# A nanobody against an ImmA/IrrE family metallo-endopeptidase

The target is an ImmA/IrrE family metallo-endopeptidase from Micrococcales, and the binder is a nanobody. Residues are numbered sequentially along each chain as shown.

Target sequence: MFDPWLVLRGQPHIRLEWATLEGRVGETNGVDLIRLDTRLLQVERRCVLTHELVHVAAAHRGCQPVTVERGVRRRCSELLIHVQDLRRELRWARSMGELAAELWVTERVLEDRLTHLTQQERNYLATGETAALTA

Starting nanobody: QVQLVESGGGLVQVGGSLRLSCVVSGSVKFMLIMGWYRQAPGKRREMVADINLFGATNYAGSVKGRFTISRDNAKKTSYLQMNNVKPEDTGVYYCRLVSSGDYWGQGTQVTVSS

Structure prediction before any mutation:
């Protein structure tokens, strides 16, 4: 399972600060500072920290265009949700909330993942049971 | 605007077969789970079958081996093939779609007669 706290620990130059943020749940300068909103629940903290770490990894300084933010959300969702875990939990889950809970992500992150599945991933999810039998 | 339209309900004899269809109209980003539920008079709505994005299925124990769910993603349609029907299968059948939202059809009546 991806652990953004372990990733953060491995980058001691990044300072984590907690604050009440207005109109946001997290922010970063794209270099060495990440701020998280104090009001976040644990699963939200995991998802928001991952999102900010993606910005830092891409050296995004300042506000980014909508298209860049969409790419960050996609990358964040791919880090947090491996396609094999998605396939496994889809066998049992019967709602977005249930699936997000089993994957330990927010529903928004789950929606981002499902919205941006590649054709290869869709094929894997659609034929994975059959492919496993023939492999 | 997302709408689910069921068809194929009606009267069927005990031991007979019936096929229900559910067509999704409108724009959806994905169809994560397509399902069928039923409700008999005076009872709660219960899950009958569902099928997820990669084709994995779940069935209520009372219908396993008799009913088969399938989906056609190109036609945005799910199907419930009902074989060897029993009187206890009588009820209103609702299709369900799990996407960004949770959507339900209006229902189609299935009546099993002797």
């Amino acid at each position: 399972m991806f652990d953004p706290w372990l990733v953060l620990r491995g980058q001691p130059h990044i300072r984590l600060e907690w604050a009440t943020l207005e109109g946001r749940v997290g922010e970063t300068n794209g270099v060495d500072l990440i701020r998280l909103d104090t009001r976040l629940l644990q699963v939200e903290r995991r998802c928001v920290l991952t999102h900010e770490l993606v910005h830092v990894a891409a050296a995004h300084r300042g506000c980014q265009p909508v298209t860049v933010e969409r790419g960050v959300r996609r990358r964040c969702s791919e880090l947090l949700i491996h396609v094999q875990d998605l396939r496994r939990e889809l066998r049992w889950a019967r709602s977005m909330g249930e699936l997000a809970a089993e994957l330990w992500v927010t529903e928004r992150v789950l929606e981002d993942r499902l919205t941006h599945l590649t054709q290869q991933e869709r094929n894997y999810l659609a034929t994975g049971e059959t492919a496993a039998l023939t492999a | 605007q997302v709408q689910l339209v069921e068809s194929g309900g009606g009267l069927v004899q005990v031991g007979g077969s019936l096929r229900l269809s559910c067509v999704v109209s409108g724009s959806v980003k994905f169809m994560l789970i397509m399902g069928w539920y039923r409700q008999a008079p005076g009872k709660r709505r219960e899950m009958v079958a569902d099928i997820n994005l990669f084709g994995a299925t779940n069935y209520a124990g009372s219908v396993k081996g008799r009913f088969t769910i399938s989906r056609d993603n190109a036609k945005k349609t799910s199907y419930l093939q009902m074989n060897n029907v029993k009187p206890e299968d009588t009820g209103v059948y609702y299709c369900r779609l799990v996407s960004s939202g949770d959507y339900w059809g209006q229902g189609t009546q299935v009546t099993v007669s002797s």

Structures and outcomes alike are computed, not measured: each change in binding reflects how a structure prediction model rates that variant's interface.

## Ile33Phe, Asn52Leu and Val98Ile

The Ile33Phe, Asn52Leu, Val98Ile mutant, set against the starting design, is predicted to be a far weaker binder of the target. In the starting design, Ile33 in CDR1 lies against target Arg94, the Asn52 side chain in CDR2 hydrogen-bonds to the backbone of target Leu90, and Val98 in CDR3 rests on target Ser95. The model finds no reliable placement for the mutant, so its new contacts can't be read. One likely contributor is Leu52, whose hydrocarbon side chain cannot form the hydrogen bond that Asn52 makes. The starting design remains the running best.

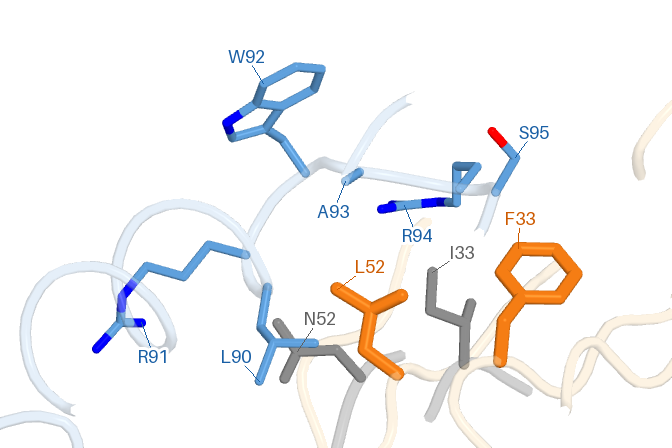
Close-up of Asn52Leu and Ile33Phe near target residues Leu90 to Ser95, with the old side chains in gray, the new ones in orange and the target's residues in blue. Each close-up shows one of several predicted models, with close polar atoms joined by dashes; the text goes by what most predictions agree on, which may be fewer bonds.

## Phe30Tyr, Ile33Val and Asn52Lys

With Phe30Tyr, Ile33Val and Asn52Lys, the binder is expected to bind less tightly than the running best. Phe30, in CDR1, packs against target Met96, Glu111 and Leu114; Tyr30 keeps all three and adds Thr115. The other two sites thin out. Val33 has no lasting contact with the target, and Lys52 only grazes Leu90, Arg91 and Ala93, without the hydrogen bond Asn52 makes to the Leu90 backbone. Valine is smaller than isoleucine, which may explain the lost contact with Arg94, but the three substitutions can't be separated here. The running best is unchanged.

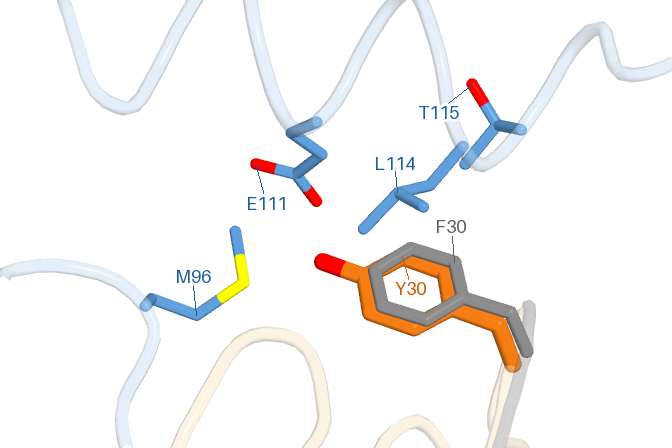
Close-up of Phe30Tyr beside target residues Met96, Glu111, Leu114 and Thr115.

## Phe30Asp, Ile33Val and Asn52Lys

Think of Phe30Asp, Ile33Val and Asn52Lys together as a large predicted downgrade to binding. The model can't place this mutant with confidence, so none of the three new side chains has contacts to interpret. The comparison with the previous mutant is still useful, because the two differ only at position 30, and aspartate there fares worse than tyrosine. The probable reason is charge: aspartate gives up the aromatic surface that rests on Met96 and Leu114, and places a negative charge near target Glu111, which is also negative. The starting design stays in front.

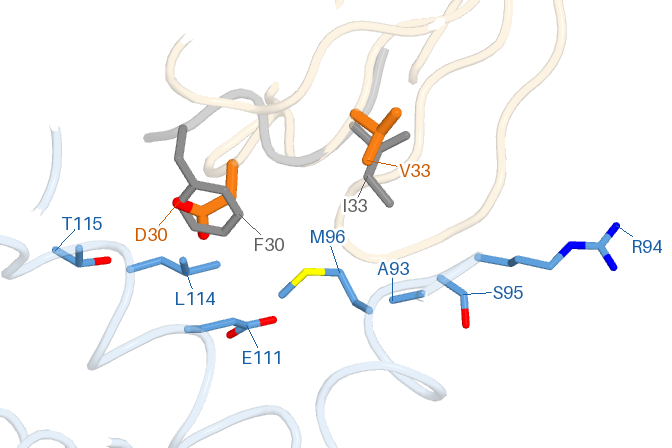
Close-up of Phe30Asp and Ile33Val, with target residues Ala93 to Met96, Glu111, Leu114 and Thr115 drawn.

## Arg96Trp

The Arg96Trp mutant, set against the running best, is predicted to be a weaker binder of the target. Arg96 sits in CDR3, where its side chain hydrogen-bonds to the backbone of target Arg94. With tryptophan there, the model no longer gives a trustworthy pose. This is a single substitution, so the loss belongs to it alone. Tryptophan is bulky and mostly nonpolar, and is probably a poor stand-in for a long, polar arginine. The running best keeps Arg96.

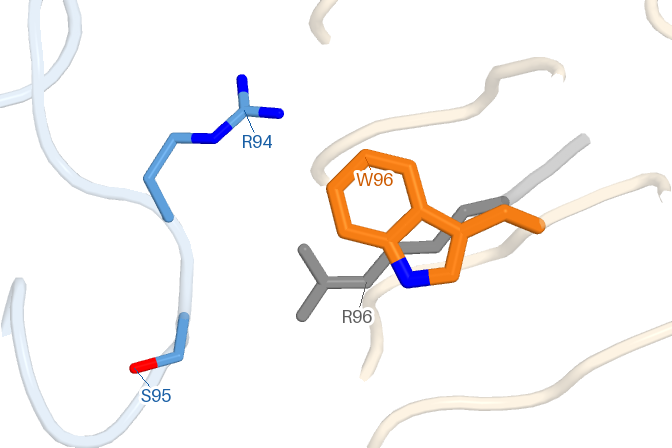
Close-up of Arg96Trp near target residues Arg94 and Ser95.

## Ile33Val, Ala56Gly and Val98Glu

With Ile33Val, Ala56Gly and Val98Glu, the binder is expected to bind more tightly than the running best. The clearest new feature is in CDR3, where Glu98 forms a salt bridge with target Arg94 and packs against it, in place of Val98's contact with Ser95. Val33 makes only light contact with Ala93 and Arg94, and Gly56, in CDR2, gives up Ala56's slight touch on Arg91.

The nanobody also shifts on the target. Leu32 trades Leu90 and Leu114 for Ser95 and Met96, Phe54 gains Leu114, and Asn52 loses its hydrogen bond to the Leu90 backbone. Opposite charges meeting at Arg94 plausibly help, though the three substitutions arrive together and none can claim the gain. This mutant becomes the running best.

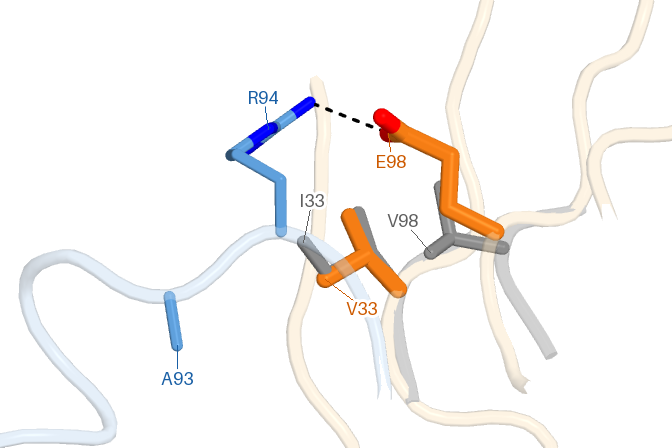
Close-up of Val98Glu and Ile33Val near target residues Ala93 and Arg94, with the old binder laid onto the new pose.

## Phe30Tyr, Phe54Val and Ser100Gly

Think of Phe30Tyr, Phe54Val and Ser100Gly as, by prediction, a severe downgrade to binding. In the running best, Phe30 packs on target Met96, Glu111 and Leu114, Phe54 in CDR2 lies among Leu90, Leu114, Leu117 and Leu125, and Ser100 in CDR3 lightly touches Met96 and Glu107. The mutant has no dependable pose. Valine offers much less surface than phenylalanine to that group of leucines, which may be part of the problem, but the combination hides each substitution's share. The running best holds.

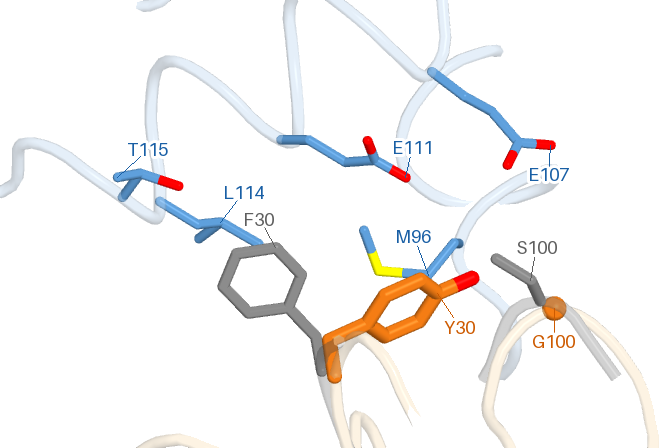
Close-up of Phe30Tyr and Ser100Gly, the variant laid onto the earlier design's pose, with target residues Met96, Glu107, Glu111, Leu114 and Thr115.

## Phe30Leu, Phe54Ala and Glu98Gly

The Phe30Leu, Phe54Ala, Glu98Gly mutant, set against the running best, is predicted to be a weaker binder of the target. All three sites lose contact as the pose shifts. Leu30 keeps Glu111 and Leu114 but not Met96. Ala54 retains only Leu125 of the four leucines that Phe54 meets. Gly98 merely brushes Arg94, and the salt bridge is gone. Each new side chain is smaller than the one it replaces, and the glycine has no charge to pair with Arg94, so a weaker interface is unsurprising. The contributions can't be divided, and the running best is kept.

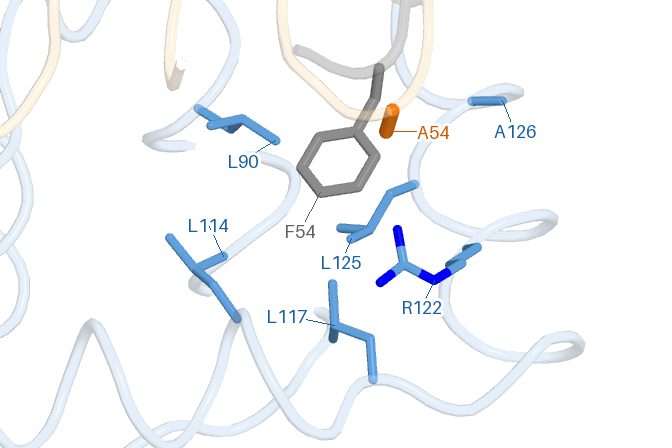
Close-up of Phe54Ala with target residues Leu90, Leu114, Leu117, Arg122, Leu125 and Ala126.

## Ser99Pro

With Ser99Pro, the binder is expected to bind less tightly than the running best. Ser99, in CDR3, forms a backbone-to-backbone hydrogen bond with target Met96. Pro99 only skims Met96, the pose shifts, and neighbouring Glu98 no longer packs against Arg94. Proline's ring restrains the backbone and limits its hydrogen bonding, which likely accounts for the lost bond. The substitution acts alone, so the predicted loss is its own. The running best retains Ser99.

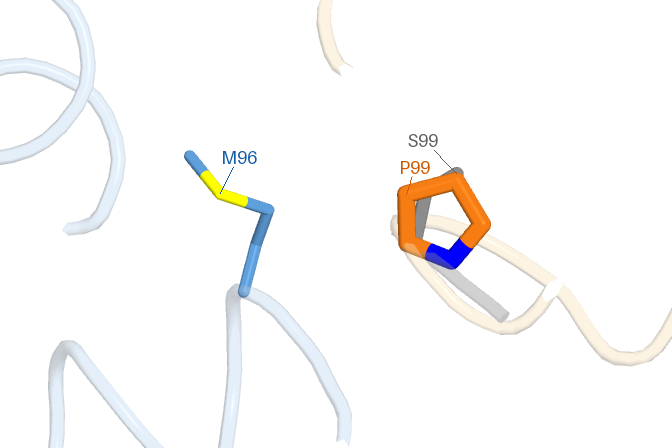
Close-up of Ser99Pro beside target residue Met96.

## Leu32Thr, Val33Leu and Phe54Trp

Think of Leu32Thr, Val33Leu and Phe54Trp as a steep downgrade in predicted binding. In the running best, Leu32 packs on target Ser95, Met96 and Leu99, Val33 lightly meets Ala93 and Arg94, and Phe54 fills its place among the leucines. No convincing pose emerges for the mutant. Threonine is smaller and more polar than leucine, so it probably suits Met96 and Leu99 less well. Whether tryptophan is too large at position 54 can't be told from this combination. The running best stands.

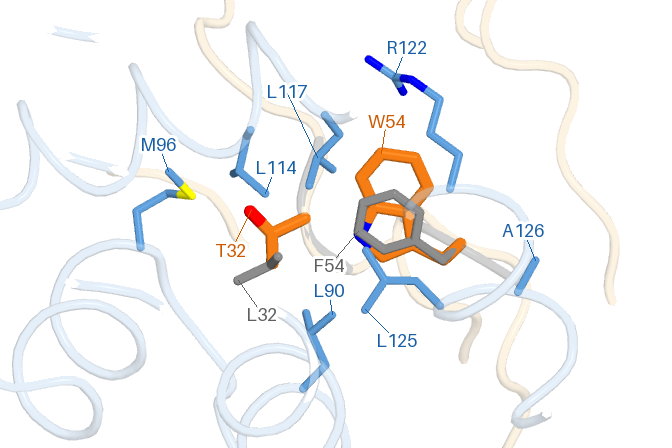
Close-up of Phe54Trp and Leu32Thr, the variant laid onto the earlier design's pose, with target residues Leu90, Met96, Leu114, Leu117, Arg122, Leu125 and Ala126.

## Phe54Glu

The Phe54Glu mutant, set against the running best, is predicted to be a far weaker binder of the target. Glu54 still packs on Leu90 but loses Leu114, Leu117 and Leu125. As the pose shifts, two salt bridges also disappear: Lys29 with target Glu111, and Asp50 with target Arg94. Asn52 regains its hydrogen bond to the Leu90 backbone, and that evidently doesn't compensate. With only one substitution made, the reading is fairly clean: a charged side chain is a poor match for a patch of leucines. Phe54 stays in the running best.

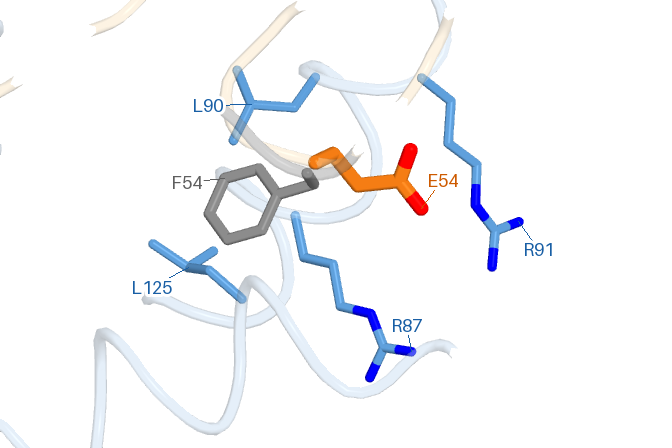
Close-up of Phe54Glu with target residues Arg87, Leu90, Arg91 and Leu125, the old binder laid onto the new pose.

## Asn52Ser, Phe54Tyr and Ser100Gly

With Asn52Ser, Phe54Tyr and Ser100Gly, the binder is expected to bind much less tightly than the running best. Asn52 now makes only a faint contact with Leu90, Ser100 is similarly marginal at Met96 and Glu107, and Phe54 is the main contact of the three. The mutant's pose is too uncertain to interpret. Tyrosine keeps the aromatic ring but adds a polar hydroxyl, which may be unwelcome among the leucines; the other two substitutions could equally be involved. The running best is unaltered.

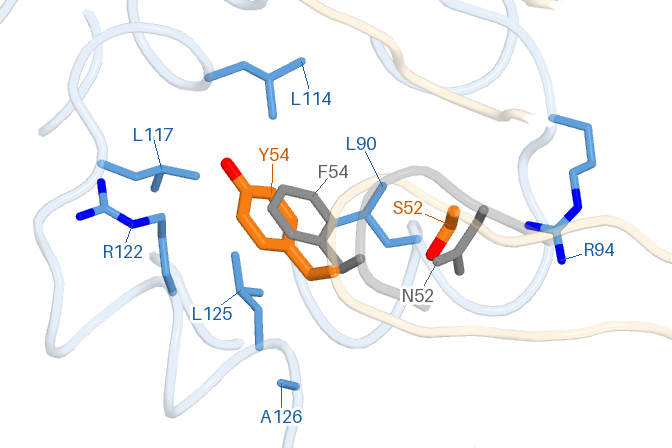
Close-up of Phe54Tyr and Asn52Ser with target residues Leu90, Arg94, Leu114, Leu117, Arg122, Leu125 and Ala126.

## Asn52Lys

Think of Asn52Lys as a major upgrade to predicted binding. Where Asn52 only grazes Leu90, the Lys52 side chain hydrogen-bonds to the backbone of target Arg91 and packs against target Glu129. Nearby, Phe54 adds contact with Ala126 and a hydrogen bond from its own backbone to Glu129, while Leu32 exchanges Leu99 for Arg94.

The substitution is made alone, so the gain is its own in this setting. Lysine's positive charge near the negative Glu129 is a reasonable explanation. In the two earlier mutants that carried Lys52, both built on the starting design, no such contacts formed with confidence. This mutant is the new running best.

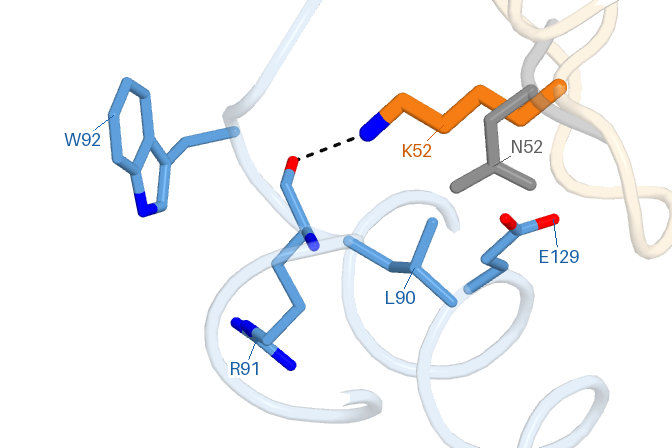
Close-up of Asn52Lys with target residues Leu90, Arg91, Trp92 and Glu129.

## Thr57Lys

The Thr57Lys mutant, set against the running best, is predicted to be an equivalent binder of the target. Thr57, at the edge of CDR2, barely reaches target Leu133, and Lys57 does no more. With so little contact before or after, a neutral result makes sense. The running best keeps Thr57.

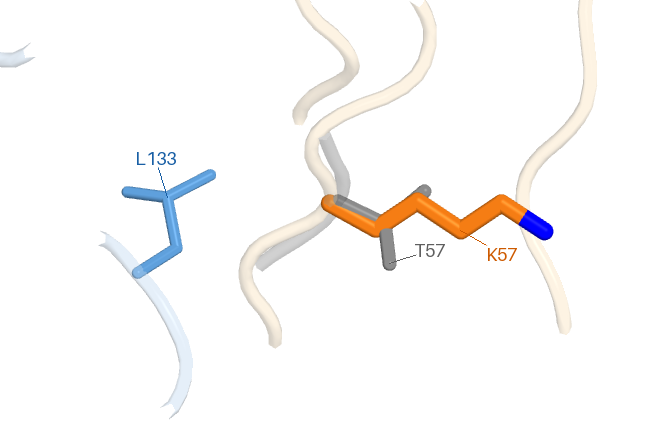
Close-up of Thr57Lys near target residue Leu133.

## Lys29Thr, Leu32Ile and Met34Ile

With Lys29Thr, Leu32Ile and Met34Ile, the binder is expected to bind about as tightly as the running best. Position 29 touches Glu111 only lightly, whether as lysine or threonine. Ile32 keeps Leu32's contacts with Arg94 and Ser95 and adds Met96, while Phe30 lets go of Met96. Residue 34 has no lasting target contact in either form. Leucine and isoleucine are alike in size and polarity, which fits the small change. The running best stays put.

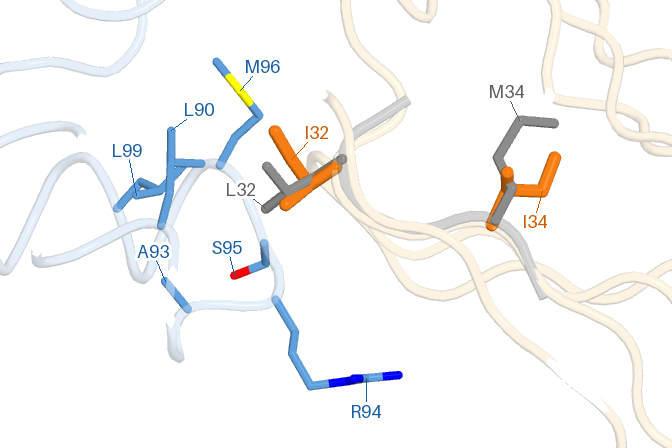
Close-up of Leu32Ile and Met34Ile with target residues Leu90, Ala93, Arg94, Ser95, Met96 and Leu99.

## Leu32Ile, Met34Ile and Thr57Lys

Think of Leu32Ile, Met34Ile and Thr57Lys as an upgrade to predicted binding. Ile32 again gains Met96 as Phe30 gives it up, Ile34 still makes no steady contact, and Lys57 loses even the faint touch on Leu133. These contacts don't explain the improvement. Thr57Lys alone is neutral, and the two isoleucines are neutral alongside Lys29Thr, so the benefit may depend on the combination, on keeping Lys29, or on both. This mutant replaces the running best.

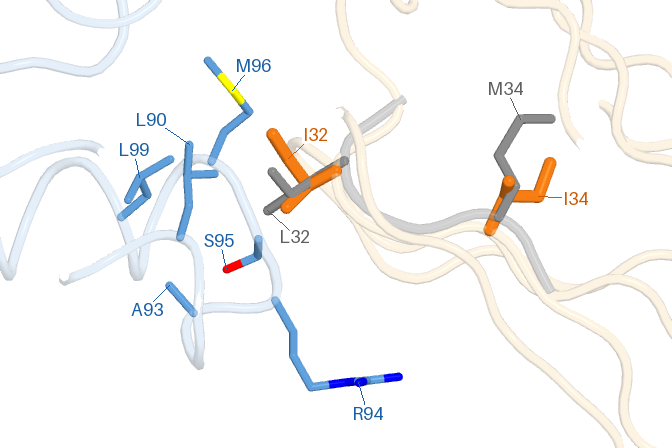
Close-up of Leu32Ile and Met34Ile, from the mutant that also carries Thr57Lys, with target residues Leu90, Ala93, Arg94, Ser95, Met96 and Leu99.

## The final design

The last mutant is the overall best, and is predicted to bind far more tightly than the starting design. It carries Leu32Ile, Ile33Val, Met34Ile, Asn52Lys, Ala56Gly, Thr57Lys and Val98Glu.

Final nanobody: QVQLVESGGGLVQVGGSLRLSCVVSGSVKFMIVIGWYRQAPGKRREMVADIKLFGGKNYAGSVKGRFTISRDNAKKTSYLQMNNVKPEDTGVYYCRLESSGDYWGQGTQVTVSS

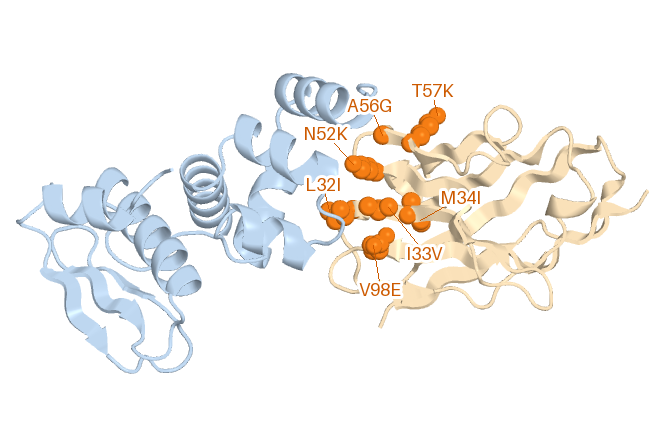
The whole final complex, with the target in pale blue, the binder in pale orange and the side chains that differ from the start as orange spheres.

## What this target wants from a binder

The predictions favor a large, nonpolar aromatic at position 54, set among target Leu90, Leu117, Leu125 and Ala126. Phenylalanine is the best residue tried. Glutamate alone is strongly unfavorable; valine, alanine, tryptophan and tyrosine appear only in weaker combinations, so the case against each is less certain. Position 30 also seems to suit phenylalanine, and aspartate looks worse there than tyrosine.

Charge should complement the target. Lysine at 52, near Glu129, has the clearest support, though only in the later pose. An acid at 98 can pair with Arg94, as Asp50 does, but its benefit is never isolated. Arg96 and Ser99 are best left alone, since tryptophan and proline, each tested singly, weaken predicted binding.

Position 32 accepts leucine or isoleucine, while position 57 has little direct contact to offer. Above all, avoid putting charge among the leucines, negative charge beside Glu111, or proline where the CDR3 backbone bonds to Met96.